# Substitutions in a minibinder against a molybdopterin synthase sulfur carrier subunit

The target was the molybdopterin synthase sulfur carrier subunit from Pirellula sp. SH-Sr6A.

Target sequence: MRILLFGGAREAADATTVEVELQLPVTIAQIAESLGAQVPGLKSYLASSRFAVNHEIVDSQFLITPDLPNLEVALIPPVSGG

Starting minibinder: MEVEVEERDGVRRYRLRGEVAPGVIATAEAEVRLRTGEISMHNVRYSEPAEPIYRLRLIVKFLRAEREVERRRAQ

This is the structural model for those sequences.
Amino acid sequence: MRILLFGGAREAADATTVEVELQLPVTIAQIAESLGAQVPGLKSYLASSRFAVNHEIVDSQFLITPDLPNLEVALIPPVSGG
Amino acid sequence: MEVEVEERDGVRRYRLRGEVAPGVIATAEAEVRLRTGEISMHNVRYSEPAEPIYRLRLIVKFLRAEREVERRRAQ
Repeated sequence: MRILLFGGAREAADATTVEVELQLPVTIAQIAESLGAQVPGLKSYLASSRFAVNHEIVDSQFLITPDLPNLEVALIPPVSGG
Repeated sequence: MEVEVEERDGVRRYRLRGEVAPGVIATAEAEVRLRTGEISMHNVRYSEPAEPIYRLRLIVKFLRAEREVERRRAQ
């Protein structure tokens, strides 16, 4: 599973994407845990970030199943300002 | 989403216009500090009364545009 990175997460991982091997189905919480274990520099960003699946913000309980078409998972950084 | 991009002194500025819900147009300005990756967004306006979901949708749309800009400039 490929995770898209933005903002400071790109700098922390020195990459625009991270490949995480997980057996589906998985929750967003499980993806976050695996990502933080694989790329420790992302742990602080994970605490302040959200995930999007197929262009929609999701919570940690959202379940990714094998039947989701064209899966796109992104780590959405905090965006300051008003 | 319509996006205008300019870059000066290590900051990339985006002027954004796009639909965040049926009939709801948002405009905003976003800045990316290129050294750190820090992102800010301000001057957000909606054509209808604001709802919290509109900002989240706008951020997602902005990040898609930002990814495309990064892809093109890296080539």

Every structure and outcome here came from computational prediction, and none was measured.

## Round 1

Changing binder isoleucine 39 to lysine and arginine 67 to asparagine was predicted to impair binding. On the binder's fourth strand, Lys39 still touched target Val79 and paired with the Ser80 backbone, but lost another hydrogen bond to Ser80. In the binder's helix, Asn67 gave up target Leu4 while gaining hydrogen bonds to Leu5 and Arg10. Neither substitution could be blamed separately, and the starting sequence remained the working design.

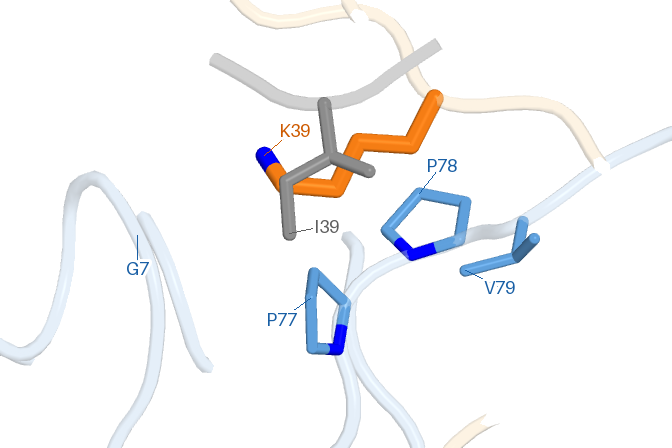
Isoleucine 39 to lysine near target Pro77, Pro78 and Val79, with the old side chain gray, the new one orange and target residues blue. Here and below, any dashes link polar atoms that lie close in one sampled model; the text counts only contacts that most of the models share.

## Round 2

Arginine 55 to leucine was expected to reduce affinity sharply. From the helix, Arg55 had donated hydrogen bonds to the backbone of Val79 and Gly81 in the target's C-terminal tail. A leucine side chain cannot do that, which may explain why the variant could not be docked reliably. Arginine stayed.

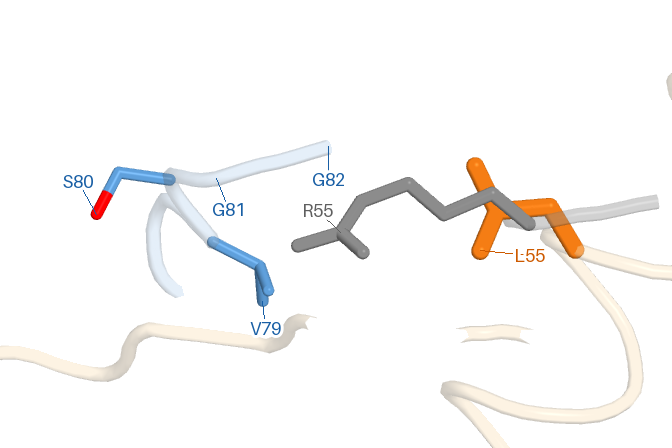
Arginine 55 to leucine beside target Val79 through Gly82.

## Round 3

Together, glycine 37 to arginine and arginine 64 to phenylalanine outperformed the working design in silico. Gly37, on the fourth strand, had only grazed the target, whereas Arg37 lay against target Gly7 and Glu11, though near the like charge of Arg10. In the helix, Phe64 gave up a hydrogen bond to target His55 but spread across Leu4, Phe6, His55, Glu72 and Ala74. An aromatic ring plausibly suited that partly hydrophobic patch, although either substitution could have driven the gain. Both were carried forward.

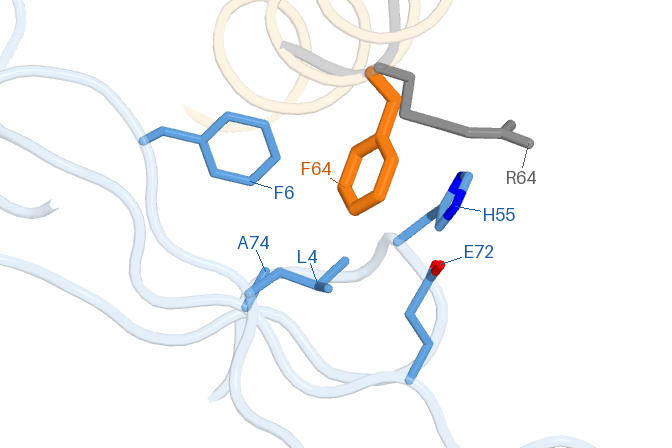
Arginine 64 to phenylalanine among target Leu4, Phe6, His55, Glu72 and Ala74.

## Round 4

Aspartate 9 to glycine left predicted binding essentially unchanged. This binder loop position made no lasting contact with the target in either form, and the substitution was dropped.

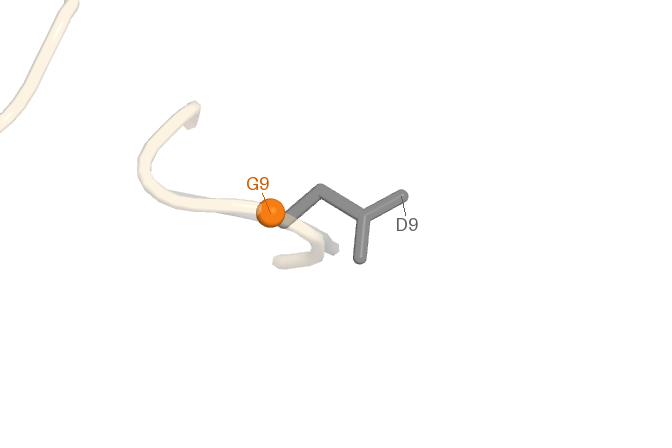
Aspartate 9 to glycine, with no target residue near enough to draw.

## Round 5

Valine 3 to alanine with leucine 56 to arginine was predicted to improve binding greatly. Position 3, on the first strand, stayed clear of the target. In the helix, Leu56 had touched target Arg50 and Ile57, while Arg56 kept only Ile57. Elsewhere, binder Arg37 reached target Gly8, and binder Ile39 gained contact with Pro77 and a hydrogen bond to Ser80. The strand may have settled better, but the local contacts did not explain so large a gain. The pair entered the working design.

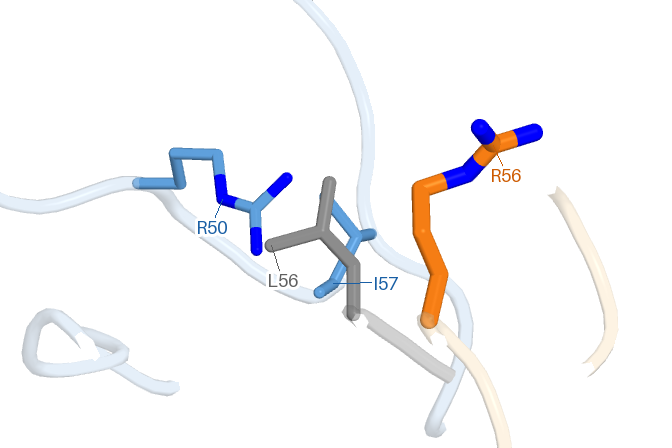
Leucine 56 to arginine near target Arg50 and Ile57.

## Round 6

The combination of arginine 37 to serine and isoleucine 39 to histidine underperformed badly in silico. No trustworthy binding mode emerged. Serine was too short to reproduce Arg37's salt bridge with target Glu11, and histidine was a more polar replacement for the isoleucine against Pro77 and Val79. Either could have been responsible, and both were discarded.

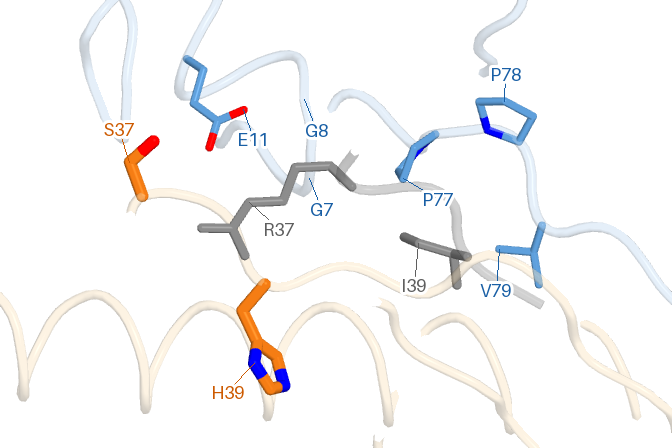
Arginine 37 to serine and isoleucine 39 to histidine, overlaid on the earlier pose near target Glu11, Pro77 and Val79.

## Round 7

A large drop in affinity was expected from arginine 55 to glutamine plus glutamate 70 to proline. Gln55 lost the hydrogen bond to target Gly81, and binder Met41 lost its backbone pairing with Gly82. Glu70 had only brushed target Arg10, but proline could have distorted the helix, and nearby binder Arg67 lost its bonds to target Leu5 and Thr16. The result fitted a need for arginine at 55 without isolating it. Neither substitution was kept.

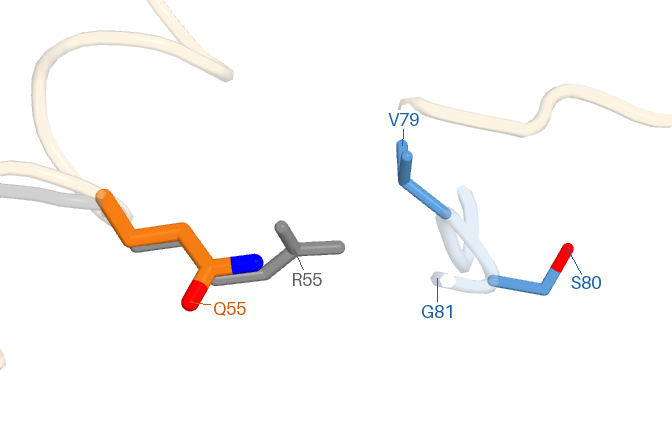
Arginine 55 to glutamine beside target Val79, Ser80 and Gly81.

## Round 8

Valine 60 to phenylalanine and leucine 63 to phenylalanine were jointly predicted to impair binding severely. Val60 had rested against target His55 and Ile57, and Leu63 against Phe6, Ile76 and Pro77. Two rings on successive helical turns probably overcrowded this surface, since the model could not place the binder with confidence. The working design stood.

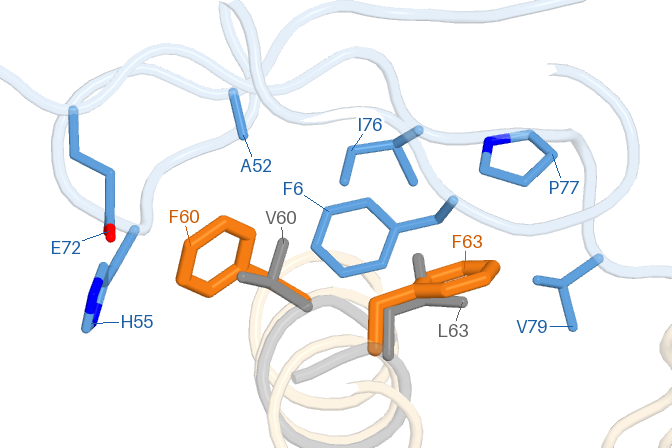
Valine 60 and leucine 63, each changed to phenylalanine, near target Phe6, His55, Ile76 and Pro77.

## Round 9

With methionine 41 to threonine, expected affinity hardly moved. This strand residue kept its backbone pairing with target Ser80 and Gly82, and threonine's hydroxyl added hydrogen bonds to both without evident benefit. The backbone seemed to be what mattered, and methionine was retained.

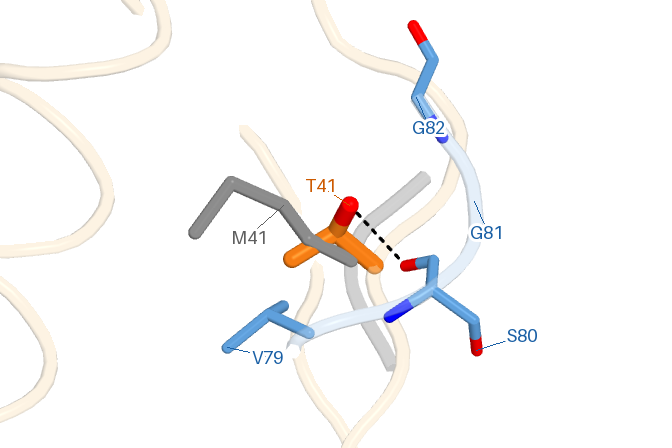
Methionine 41 to threonine alongside target Ser80 and Gly82.

## Round 10

Isoleucine 59 to valine with leucine 63 to aspartate underperformed by a wide margin in silico. Val59, in the helix, still reached target Val79, but Asp63 lost Ile76 and Pro77 and kept only Phe6. Putting a carboxylate in a hydrophobic site was the likelier problem, though it was not tested alone. Both were rejected.

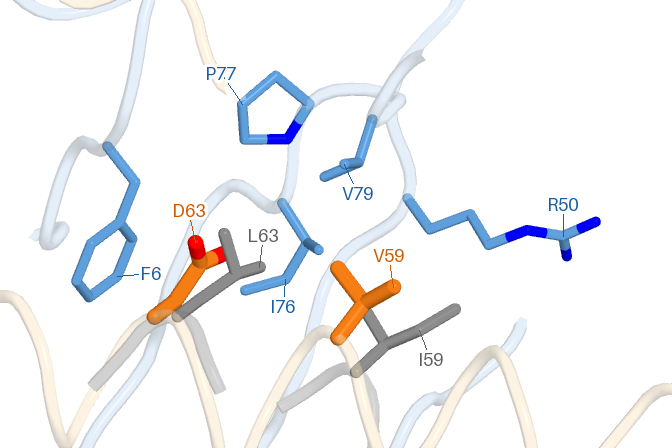
Isoleucine 59 to valine and leucine 63 to aspartate near target Phe6, Ile76, Pro77 and Val79.

## Round 11

Pairing arginine 37 to glutamate with leucine 63 to phenylalanine was expected to reduce affinity. Glu37 hydrogen-bonded to the target's Gly8 backbone, but replaced the salt bridge to Glu11 with a like-charge encounter. Phe63 kept leucine's partners and added target Val79, while binder Ile39 lost Pro77. The pair was not adopted.

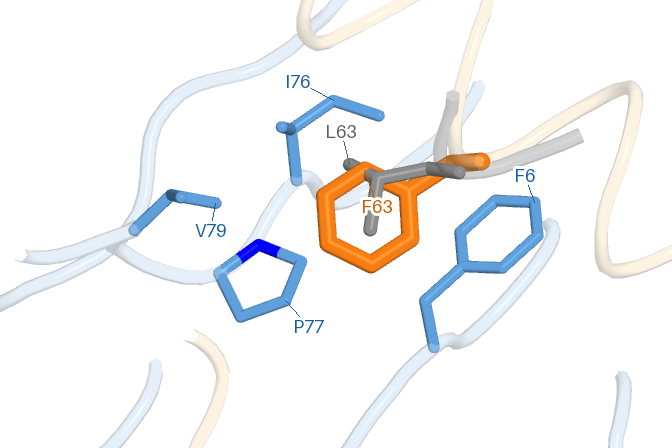
Leucine 63 to phenylalanine among target Phe6, Ile76, Pro77 and Val79.

## Round 12

On its own, leucine 63 to phenylalanine was predicted to impair binding. The ring again reached target Val79, but binder Ile39 lost Pro77, and binder Arg67 lost its hydrogen bonds to Leu5 and Thr16. The extra bulk apparently displaced neighboring contacts, so leucine stayed. This substitution might also have accounted for the previous round, leaving the cost of Glu37 uncertain.

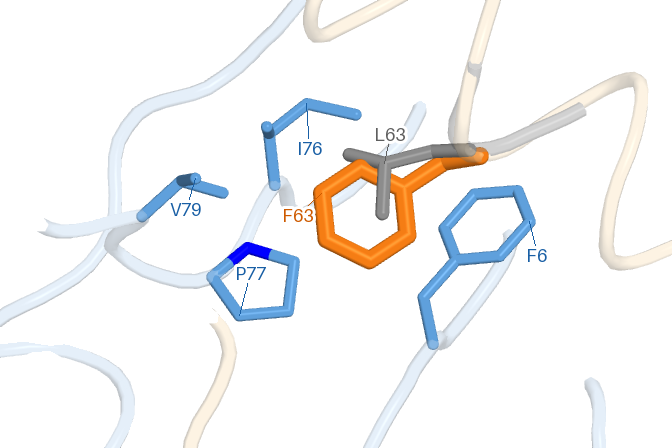
Leucine 63 to phenylalanine as a single substitution, with target Phe6, Ile76, Pro77 and Val79.

## Round 13

Arginine 57 to proline underperformed heavily in silico. Binder Arg57 had formed a salt bridge with target Glu56, whereas proline made no stable contact. Proline also lacks the amide hydrogen that helices rely on, so the damage could have come from lost charge, a disturbed helix or both. It was discarded.

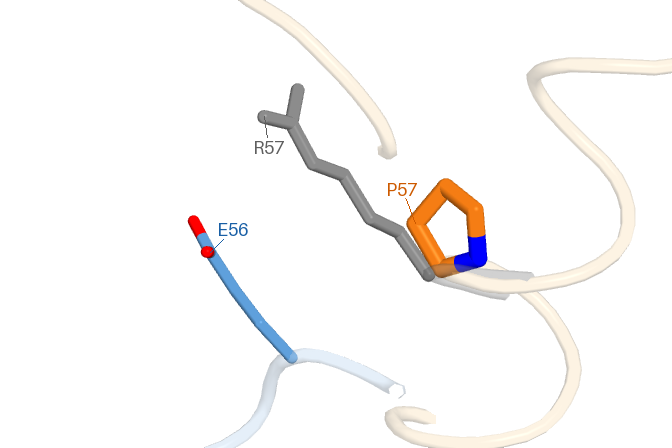
Arginine 57 to proline opposite target Glu56.

## Round 14

Histidine 42 to tyrosine was expected to enhance affinity. Neither residue touched the target consistently, so the contacts offered no explanation. Tyrosine favors strands and may have steadied the fourth strand next to binder Met41. It joined the working design.

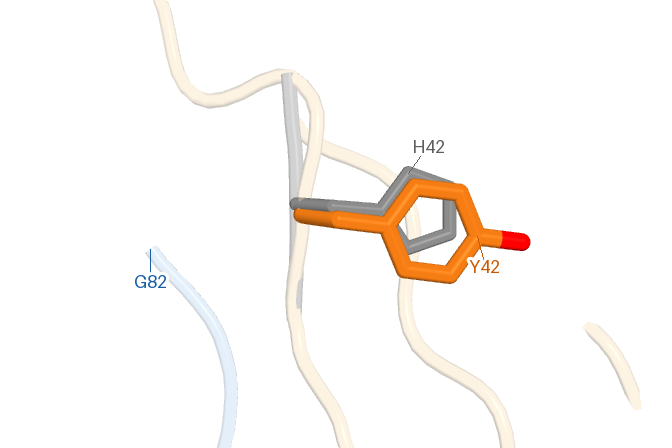
Histidine 42 to tyrosine near target Gly82.

## Round 15

Predicted binding was impaired by valine 60 to leucine. The longer side chain added target Ala52, Glu56 and Ile76 to His55 and Ile57, but binder Arg57 lost its packing against Glu56. As with the phenylalanine pair in round 8, extra bulk seemed poorly accommodated, and valine was kept.

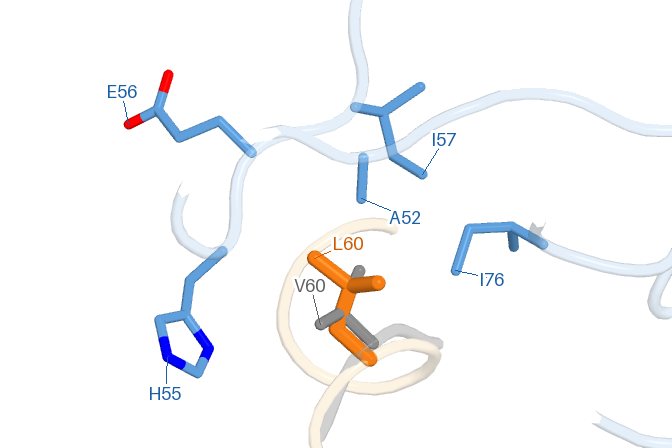
Valine 60 to leucine among target Ala52, His55, Glu56, Ile57 and Ile76.

## Round 16

Isoleucine 39 to tryptophan was predicted to impair binding drastically, leaving no credible docked arrangement. Ile39 had fitted against target Pro77 and Val79 while its backbone paired with Ser80. Together with the lysine and histidine variants, this suggested that the site preferred a compact, branched hydrophobic residue. Isoleucine remained.

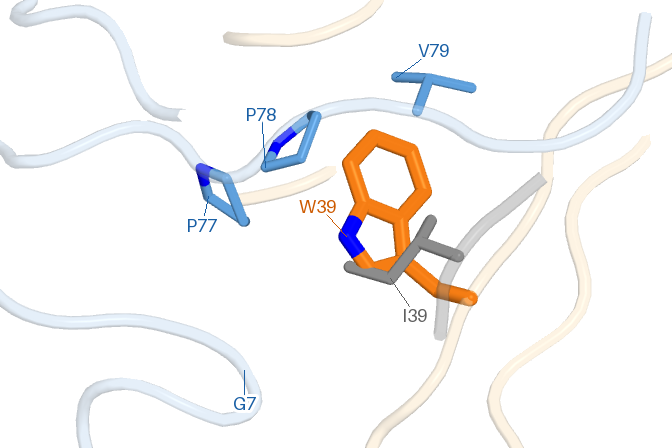
Isoleucine 39 to tryptophan near target Gly7, Pro77, Pro78 and Val79.

## Round 17

Affinity was expected to fall steeply with glutamate 70 to phenylalanine. Glu70 had made only glancing contact with target Arg10, and Phe70 found no steady partner. Binder Glu66 also lost its salt bridge to Arg10, and binder Arg67 its hydrogen bond to Leu5. Removing an acid near Arg10 may have unsettled this end of the helix, though the size of the effect was hard to explain. Glutamate stayed.

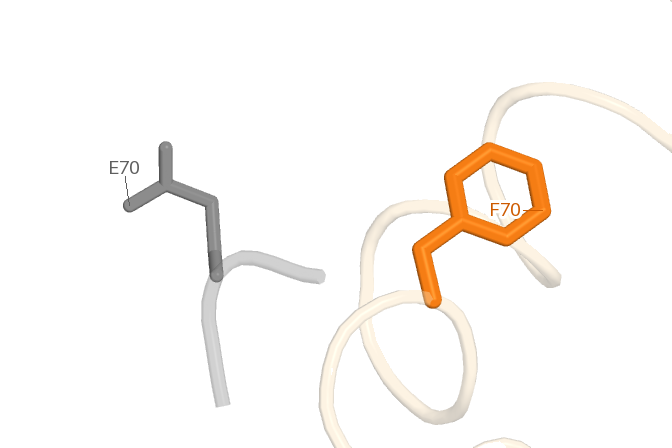
Glutamate 70 to phenylalanine, with the old binder overlaid on the new pose and no target residue near enough to draw.

## Round 18

Arginine 56 to asparagine outperformed the working design in silico. Asn56 kept the contact with target Ile57 and added a hydrogen bond to target Arg50. A neutral amide can accept a bond from that arginine, which neither leucine nor another arginine side chain could, and this probably explained the gain. It was carried forward.

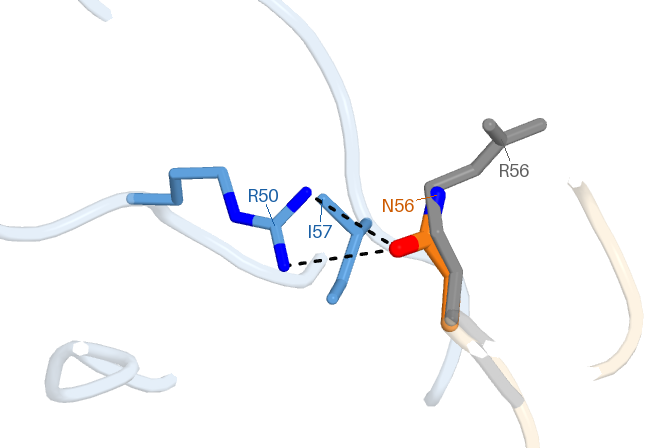
Arginine 56 to asparagine beside target Arg50 and Ile57.

## Round 19

Glutamate 66 to aspartate made no appreciable difference to predicted binding. The shorter helix side chain lost the salt bridge to target Arg10, suggesting that this bridge was dispensable and did not by itself explain round 17. The substitution was not kept.

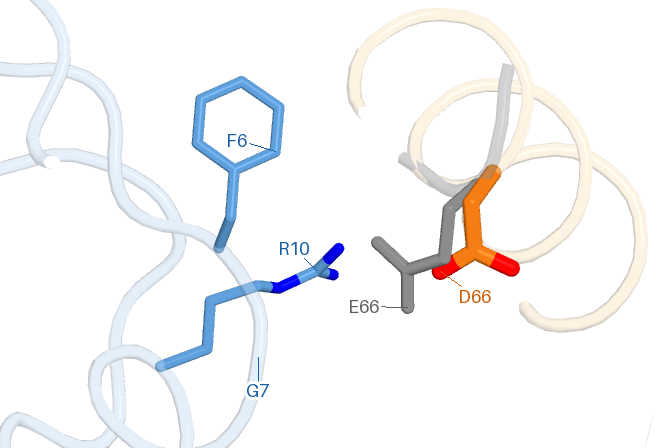
Glutamate 66 to aspartate near target Phe6, Gly7 and Arg10.

## The best design and what the predictions favored

The best design came from round 18 and far outperformed the start in silico, with a confidently modelled interface. It carried Ala3, Arg37, Tyr42, Asn56 and Phe64.

Final sequence: MEAEVEERDGVRRYRLRGEVAPGVIATAEAEVRLRTREISMYNVRYSEPAEPIYRNRLIVKFLFAEREVERRRAQ

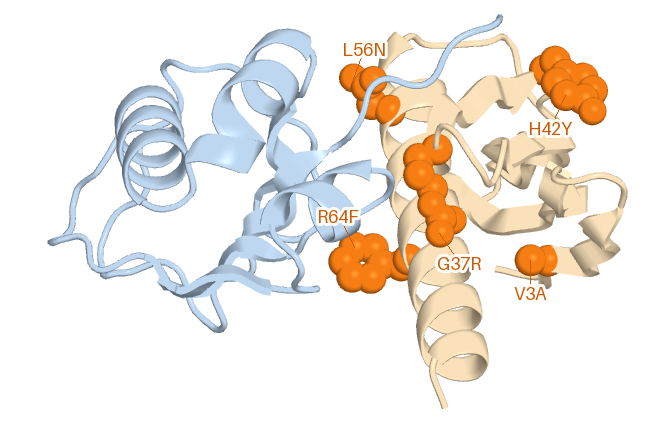
The final complex, with the target pale blue, the binder pale orange and side chains that differ from the start shown as orange spheres.

The predictions favored a binder that held the target's C-terminal tail. Binder positions 39 and 41 paired with its backbone, Ile39 and Ile59 flanked target Val79, and Arg55 hydrogen-bonded to Val79 and Gly81. Position 39 did best as isoleucine and 55 as arginine, while 41 tolerated threonine. Tyrosine was preferred at 42 despite making no steady contact.

Along the helix, they favored closely sized hydrophobic side chains: Val60 against target His55 and Ile57, and Leu63 against Phe6, Ile76 and Pro77. Phe64 covered target Leu4 and Phe6, although it was introduced only alongside Arg37.

Around that core, the favored design placed binder Asn56 by target Arg50, Arg57 by Glu56, Arg37 by Glu11, Arg67 by the Leu5 and Thr16 backbone, and Glu70 near Arg10. The predictions argued against extra bulk at 39, 60 or 63, charge at 63, proline in the helix, and replacing Arg55 or Glu70.